Antibody Fv variants against a Methylobacterium carrier domain

The binder covers a mostly helical patch, with adjoining loop residues, on a carrier domain-containing protein from Methylobacterium. Acidic and basic side chains lie close together on this surface.

Target: MTDDSALAALAPLFEEVFGEPVPLTPALTAEDVEGWDSTRMIELIVAVEARFGIKLTTREVDGLSSVGDLAAIIARKAPR

Starting Fv: VH: QVQLQESGPGLVKPSQTLSLTCSFSGFSSSSGIKIAGWIRQPSGKGLEWLAYITHSDEKHYNPSLKSRLTISKDTSKNQVSLKITSVTAADTAVYFCARISEIGFDYWGQGTLVTVSS VL: DIQMTQSTSSLSASVGDRVTITCRASQRIDKELAWYQQKPGKAVKLLIYYADLLQSGVPSRFSGSGSGTDYTLTISSLQQEDFATYFCQQGEELPYTFGQGTKLEIK

Structure prediction before any mutation:
Amino acid sequence: MTDDSALAALAPLFEEVFGEPVPLTPALTAEDVEGWDSTRMIELIVAVEARFGIKLTTREVDGLSSVGDLAAIIARKAPR
Amino acid sequence: QVQLQESGPGLVKPSQTLSLTCSFSGFSSSSGIKIAGWIRQPSGKGLEWLAYITHSDEKHYNPSLKSRLTISKDTSKNQVSLKITSVTAADTAVYFCARISEIGFDYWGQGTLVTVSS
Amino acid sequence: DIQMTQSTSSLSASVGDRVTITCRASQRIDKELAWYQQKPGKAVKLLIYYADLLQSGVPSRFSGSGSGTDYTLTISSLQQEDFATYFCQQGEELPYTFGQGTKLEIK
């Protein structure tokens, strides 16, 4: 799938985890979103792994700088 | 432009502590360096990953050297440091710092040679 | 620890040749494989990540392939600037490990 379609698919997962819609852009970071702590990050990663049937490596999780990075991981690893 | 530069002592005597510093530029202060790490290469040999540190101060070490390694950061100076205790000739190598991102070791310094000799 | 093996330590080739460099992991790494280029006195460059994805700014003559334990880097038409040492690296699990390197030399 494309980076753009992966970004769009992330919107409902962010809403599930944060309890409200979060406007997503590729540049969005954890610092830009109120309440995005380590607990919410774990919940988000679990949701992404379940929704797309993928596993993220320690480097991928630790190296995330933005939502765009997460979308790129999904785009390359998700089944076609 | 992302740039990394290693700084080290050049020459260290056996049994001493080797200290290295990596200076970063060209990153945003809020999200540019999530992970920074160290890799070394003895002359004519392969690359060996040593350690990395995250923005949240999580530290990971190569278990083969873990007891001798300490990685730390100084975010006010945009620096990451590595110490290796009780050095021997086997620690003679070119030492590289690198940024680690979700895709891999995407930016490296030029390396600094450290020689362990009497 | 996952061991990475590059069976060829040195390879001679001419400008214009197609060159293939191989790398094998001691266990499955599921495309968590990167390729790097090293030249003396220069910063190491990331060429390929996730086995077959080209890093930004890397010429399209470089390509990667493979899955499971067996991976390859291909240079489709060798250029003068491509004479260097090439390393594979697994990113599947810590400790990160590199292949021994393959030095590509002028024939």

HC and LC mark the binder's heavy and light chains, and numbering is sequential along each chain. All structures and outcomes here are computed, and none has been checked by experiment. Each round makes replacements in the incumbent, the best design so far.

Round 1. HC S101W replaces a CDR-H3 serine that only grazes target R59 and G63. If it is introduced, binding is predicted to weaken sharply. No reliable pose emerges, possibly because the loop has no room for an indole here.

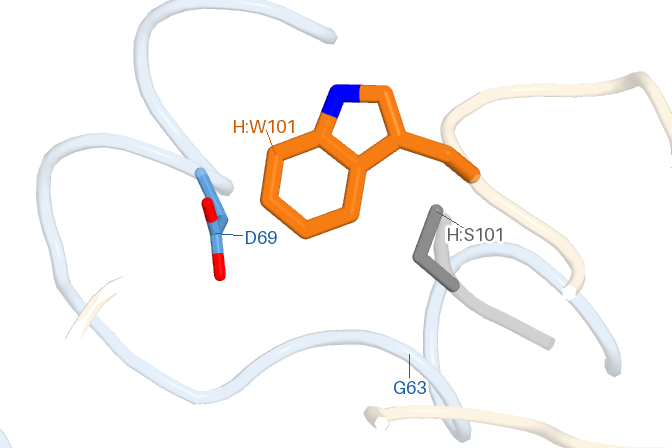
HC S101W near target G63 and D69, with the old side chain gray, the new one orange and target residues blue. Throughout, dashed lines are the polar contacts of just the one model drawn; a bond that most other predictions lack is treated as absent in the text.

Round 2. HC G104W changes a CDR-H3 glycine in faint contact with target R59. Predicted affinity afterward stands far below the incumbent's. The complex cannot be modelled with confidence; the loop may need glycine's small size or backbone freedom.

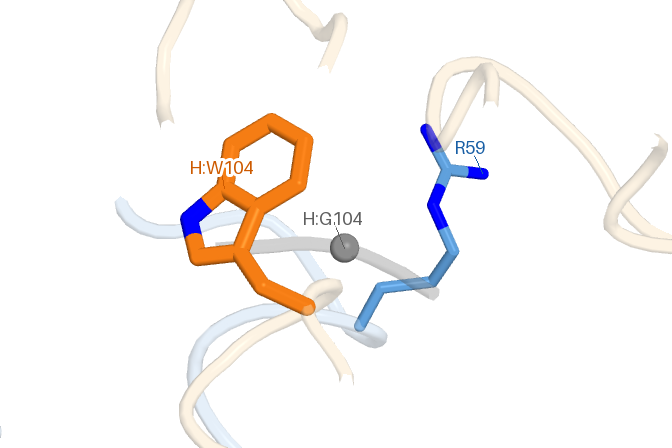
HC G104W beside target R59.

Round 3. LC Y50H alters the CDR-L2 tyrosine lying against target R76 and K77. Compared with the incumbent, it is predicted to reduce affinity greatly. The binder's placement becomes uncertain. Histidine's smaller, more polar ring probably covers these long basic side chains less well.

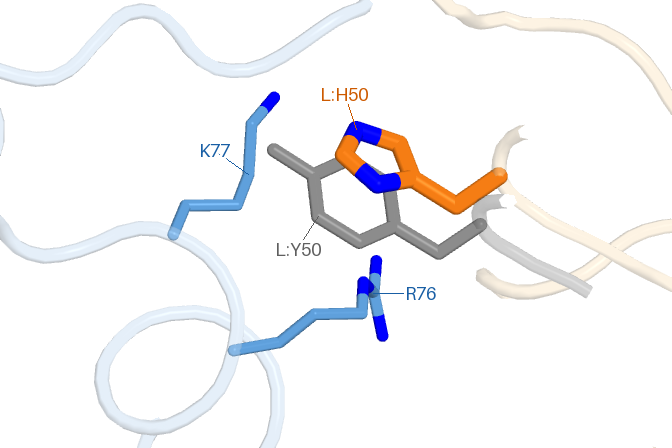
LC Y50H with target R76 and K77.

Round 4. HC I35E replaces a CDR-H1 isoleucine resting on target D62 and G63. If glutamate goes in, binding is expected to weaken. No dependable pose results, but trading a nonpolar contact for a carboxylate beside target D62 plausibly brings repulsion.

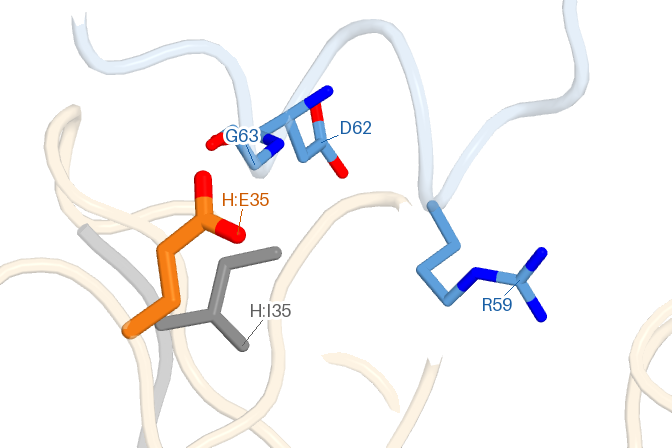
HC I35E laid onto the earlier pose, with target R59, D62 and G63.

Round 5. LC L53Y changes a CDR-L2 leucine that leans on target R76. Modelled affinity stands about level with the incumbent's, so leucine stays. Tyrosine keeps the contact and LC Y49 also meets target R76, without evident benefit.

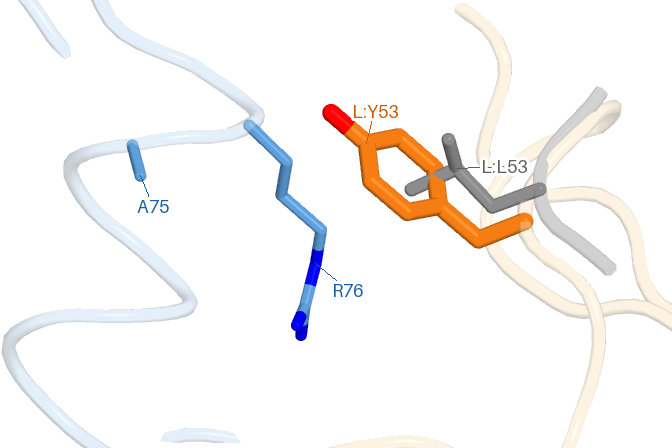
LC L53Y with target A75 and R76.

Round 6. HC K34Q changes a CDR-H1 lysine skimming target D62 through S65, while HC I103W changes a CDR-H3 isoleucine skimming target R59 and R76. The pair is predicted to reduce affinity. It yields no trustworthy pose, and lost charge cannot be separated from added bulk as the cause.

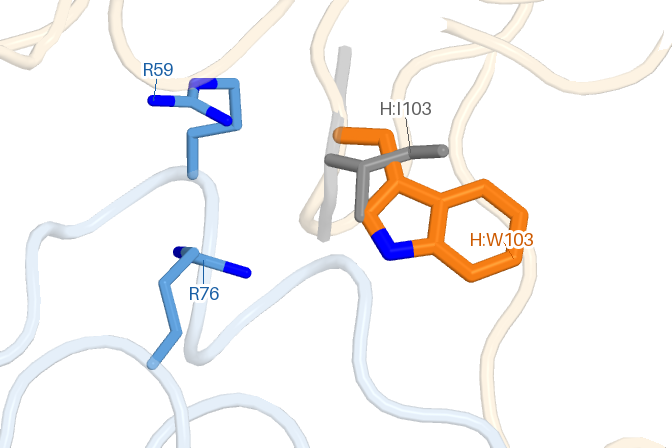
HC I103W with target R59 and R76.

Round 7. HC Y52K replaces a CDR-H2 tyrosine hydrogen-bonded to target D62, and LC Y49F alters a framework tyrosine that brushes target R76. If both are introduced, predicted binding weakens severely. The new contacts are unresolved. Losing the hydrogen bond may matter, though neither replacement is tested alone.

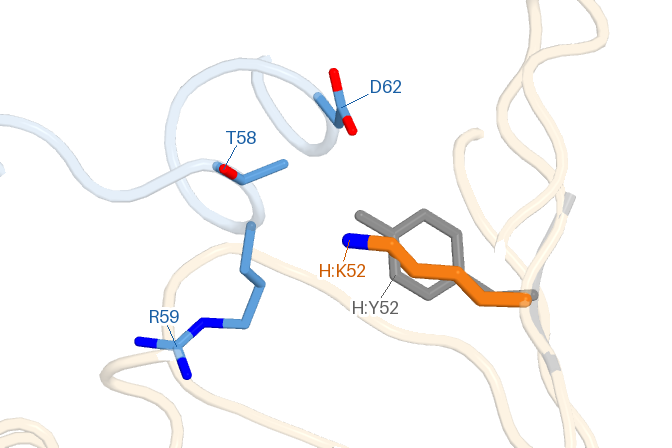
HC Y52K laid onto the earlier pose, with target T58, R59 and D62.

Round 8. LC L53D returns to the leucine against target R76. Computed affinity stands below the incumbent's, and no clear pose forms. Although aspartate offers an opposite charge, the tolerance of leucine and tyrosine suggests that packing surface matters more here.

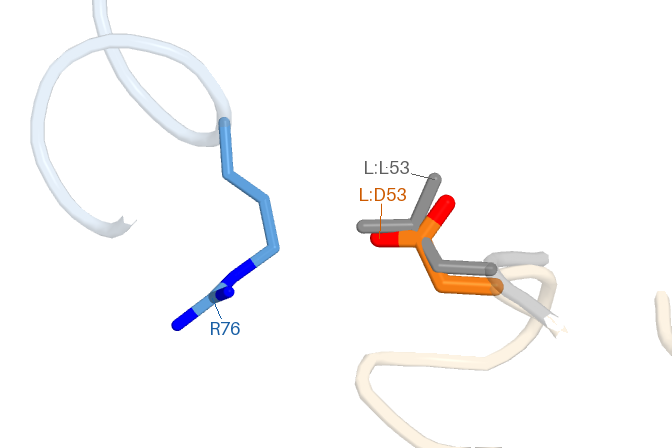
LC L53D beside target R76.

Round 9. LC Y96L replaces a CDR-L3 tyrosine that scarcely reaches target R59. It is predicted to enhance affinity and joins the incumbent. Leucine packs against target R59, HC S101 gains a backbone hydrogen bond to that arginine, and HC Y52 settles against target D62, while HC E102 leaves target E60. The smaller side chain may let the loops close around the arginine.

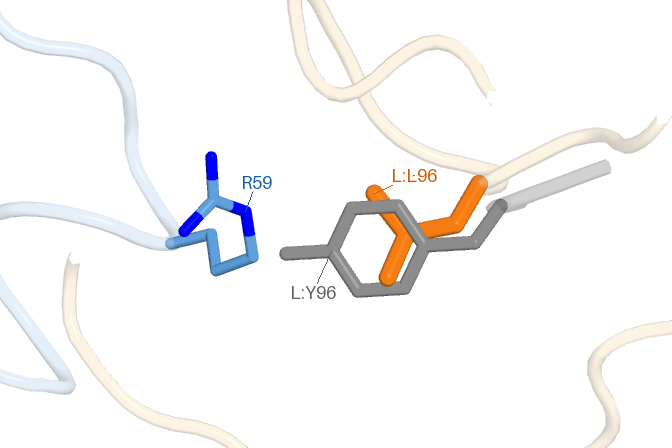
LC Y96L beside target R59.

Round 10. LC Y50Q changes the tyrosine covering target R76 and K77. With glutamine there, binding is expected to weaken greatly. No pose is convincing. As with histidine, a smaller polar group seems a poor substitute for the six-membered ring.

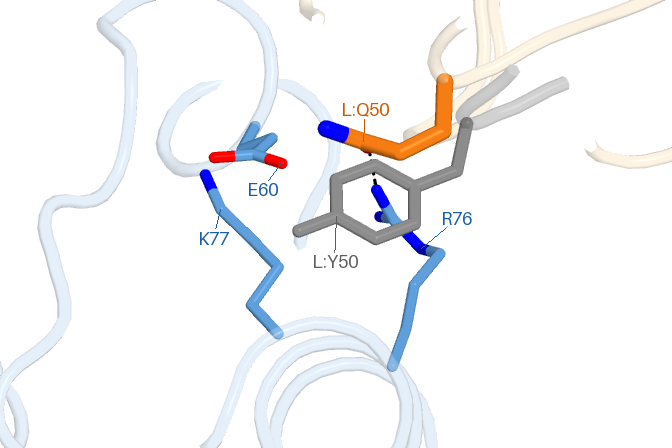
LC Y50Q with target E60, R76 and K77.

Round 11. HC K34L replaces the lysine now against target S65, and LC E92S replaces a CDR-L3 glutamate grazing target T57. Predicted affinity stands roughly level with the incumbent's, and neither is kept. Leucine meets target R59, D62 and G63, serine stays peripheral, and LC G91 gains a backbone hydrogen bond to target R59. However, HC I35 loses target D62 and G63, so gains and losses may cancel.

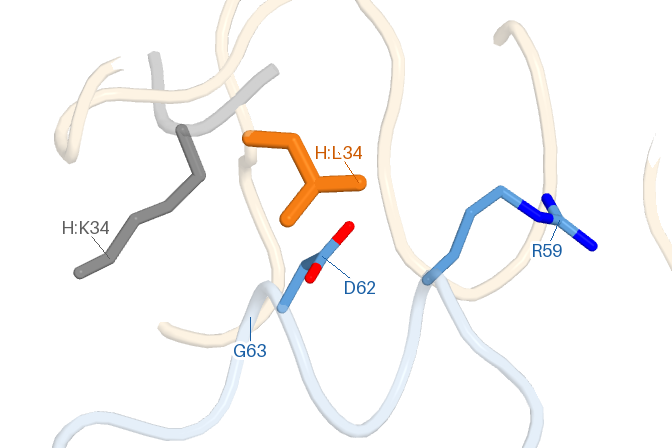
HC K34L with target R59, D62 and G63, the old binder laid onto the new pose.

Round 12. HC T54S trims a CDR-H2 threonine touching target D62, and LC L53Y again replaces the leucine on target R76. Together they are predicted to enhance affinity, and both carry forward. Each keeps its contact, and LC Y49 joins in against target R76. Since LC L53Y was neutral earlier, serine may contribute, but the background has changed and credit stays with the pair.

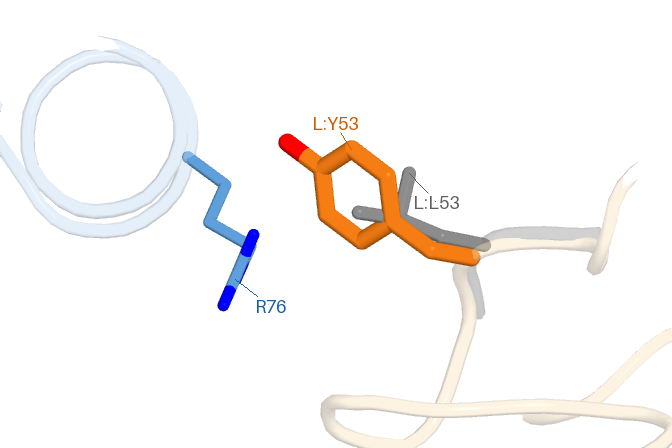
LC L53Y beside target R76.

Round 13. HC H60R changes a CDR-H2 histidine hydrogen-bonded to target D62. If arginine is introduced, modelled binding improves, making this the incumbent. A salt bridge to target D62 forms, and that charge pairing probably drives the gain. HC H55 also engages target S65 and the L64 backbone, and HC I35 reaches target R59, while HC E102 loses its packing against target D69.

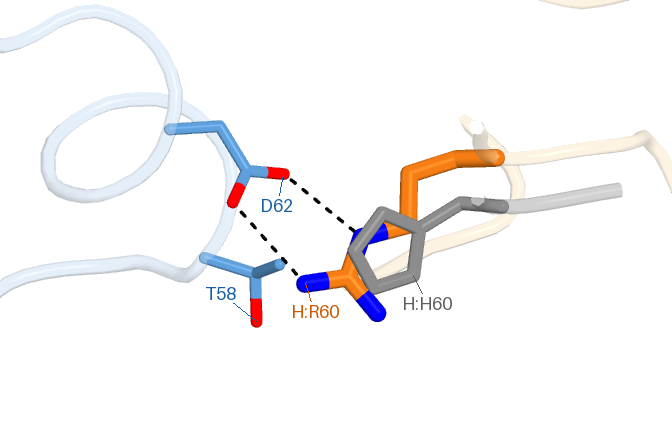
HC H60R with target T58 and D62.

Round 14. HC R60G replaces the arginine paired with target D62, and LC Y50F alters the tyrosine on target R76 and K77. Expected affinity stands below the incumbent's. Glycine makes no lasting contact and LC L94 parts from target T58, whereas phenylalanine keeps both contacts. The missing salt bridge is the likelier cause, though it is not isolated.

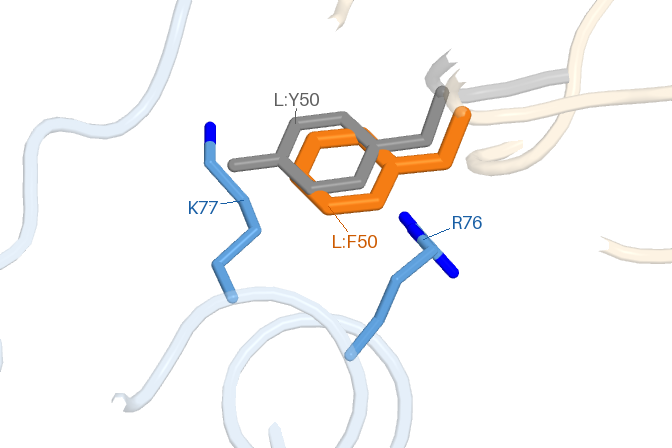
LC Y50F with target R76 and K77.

Round 15. HC E102Y replaces a CDR-H3 glutamate that makes backbone hydrogen bonds to target R59 and R76, touches target I73 and lies near the like charge of target D69. Alongside it, LC Y53F alters a tyrosine against target R76. The pair is predicted to reduce affinity sharply. Without a credible pose, contacts cannot apportion the loss.

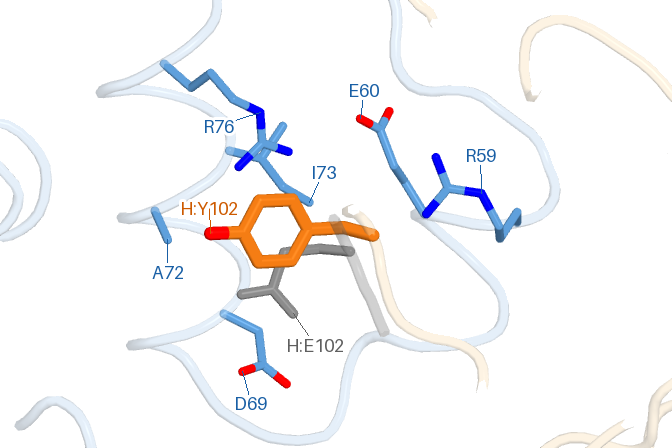
HC E102Y laid onto the earlier pose, with target R59, D69, I73 and R76 among the residues drawn.

Round 16. HC E102Y now comes alone, at the same glutamate between target R59, I73 and R76. If it is introduced, predicted binding again weakens sharply, with no settled pose. This replacement thus suffices for a large loss. The ring may displace the loop and its backbone bonds, outweighing any relief of charge repulsion.

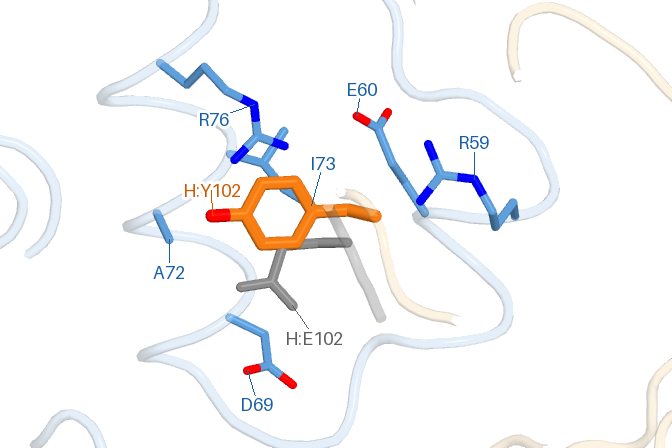
HC E102Y overlaid on the earlier pose, amid target R59, E60, D69, A72, I73 and R76.

Round 17. HC S54H changes the serine against target D62. Computed affinity stands below the incumbent's. Histidine hardly touches that aspartate. HC E102 regains packing on target D69, but HC K34 loses its salt bridge there, HC I35 leaves target R59, and HC H55 loses its bond to target L64. The larger ring probably shifts the neighbouring loops.

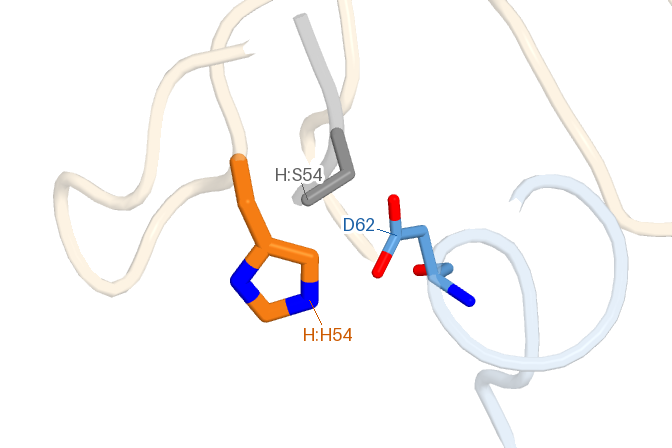
HC S54H beside target D62.

Round 18. HC E58K reverses the charge of a CDR-H2 glutamate lying against target D62. It is predicted to preserve affinity, and the incumbent stays. Lysine keeps the contact without forming a salt bridge; the contacts do not explain why removing a like charge brings no gain.

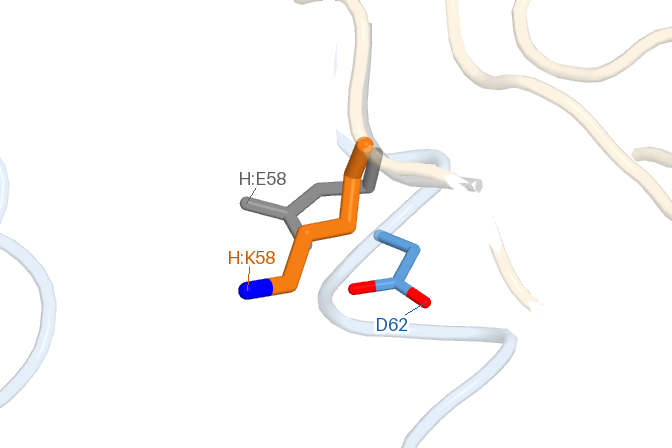
HC E58K beside target D62.

The best design comes from round 13 and carries HC T54S, HC H60R, LC L53Y and LC Y96L. Its predicted binding is far better than the starting Fv's, and its interface is modelled with confidence.

Final Fv: VH: QVQLQESGPGLVKPSQTLSLTCSFSGFSSSSGIKIAGWIRQPSGKGLEWLAYISHSDEKRYNPSLKSRLTISKDTSKNQVSLKITSVTAADTAVYFCARISEIGFDYWGQGTLVTVSS VL: DIQMTQSTSSLSASVGDRVTITCRASQRIDKELAWYQQKPGKAVKLLIYYADYLQSGVPSRFSGSGSGTDYTLTISSLQQEDFATYFCQQGEELPLTFGQGTKLEIK

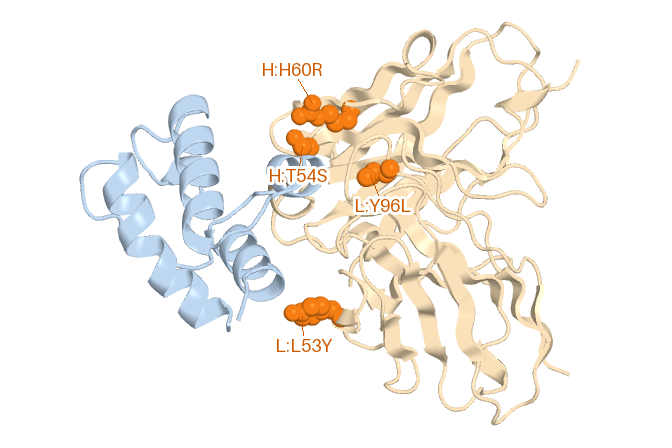
The final complex, with the target pale blue, the binder pale orange and side chains that differ from the start as orange spheres.

The predictions favor an interface built around target D62, R59 and R76. At target D62, they favor arginine at HC 60 for a salt bridge, a hydrogen-bonding tyrosine at HC 52, a small residue at HC 54 and a nonpolar one at HC 35. At target R59, they favor aliphatic packing from LC L96 and HC I100, with backbone bonds from HC S101 and E102, while LC E32 forms salt bridges to target R59 and K77. At target R76, they favor the aromatic faces of LC Y49, Y50 and Y53.

They disfavor bulky aromatics at HC 101, 102 and 104, histidine at HC 54, acids at HC 35 and LC 53, and smaller polar residues at LC 50. An opposite charge nearby is not enough by itself: the side chain also appears to need the right reach and room to fit.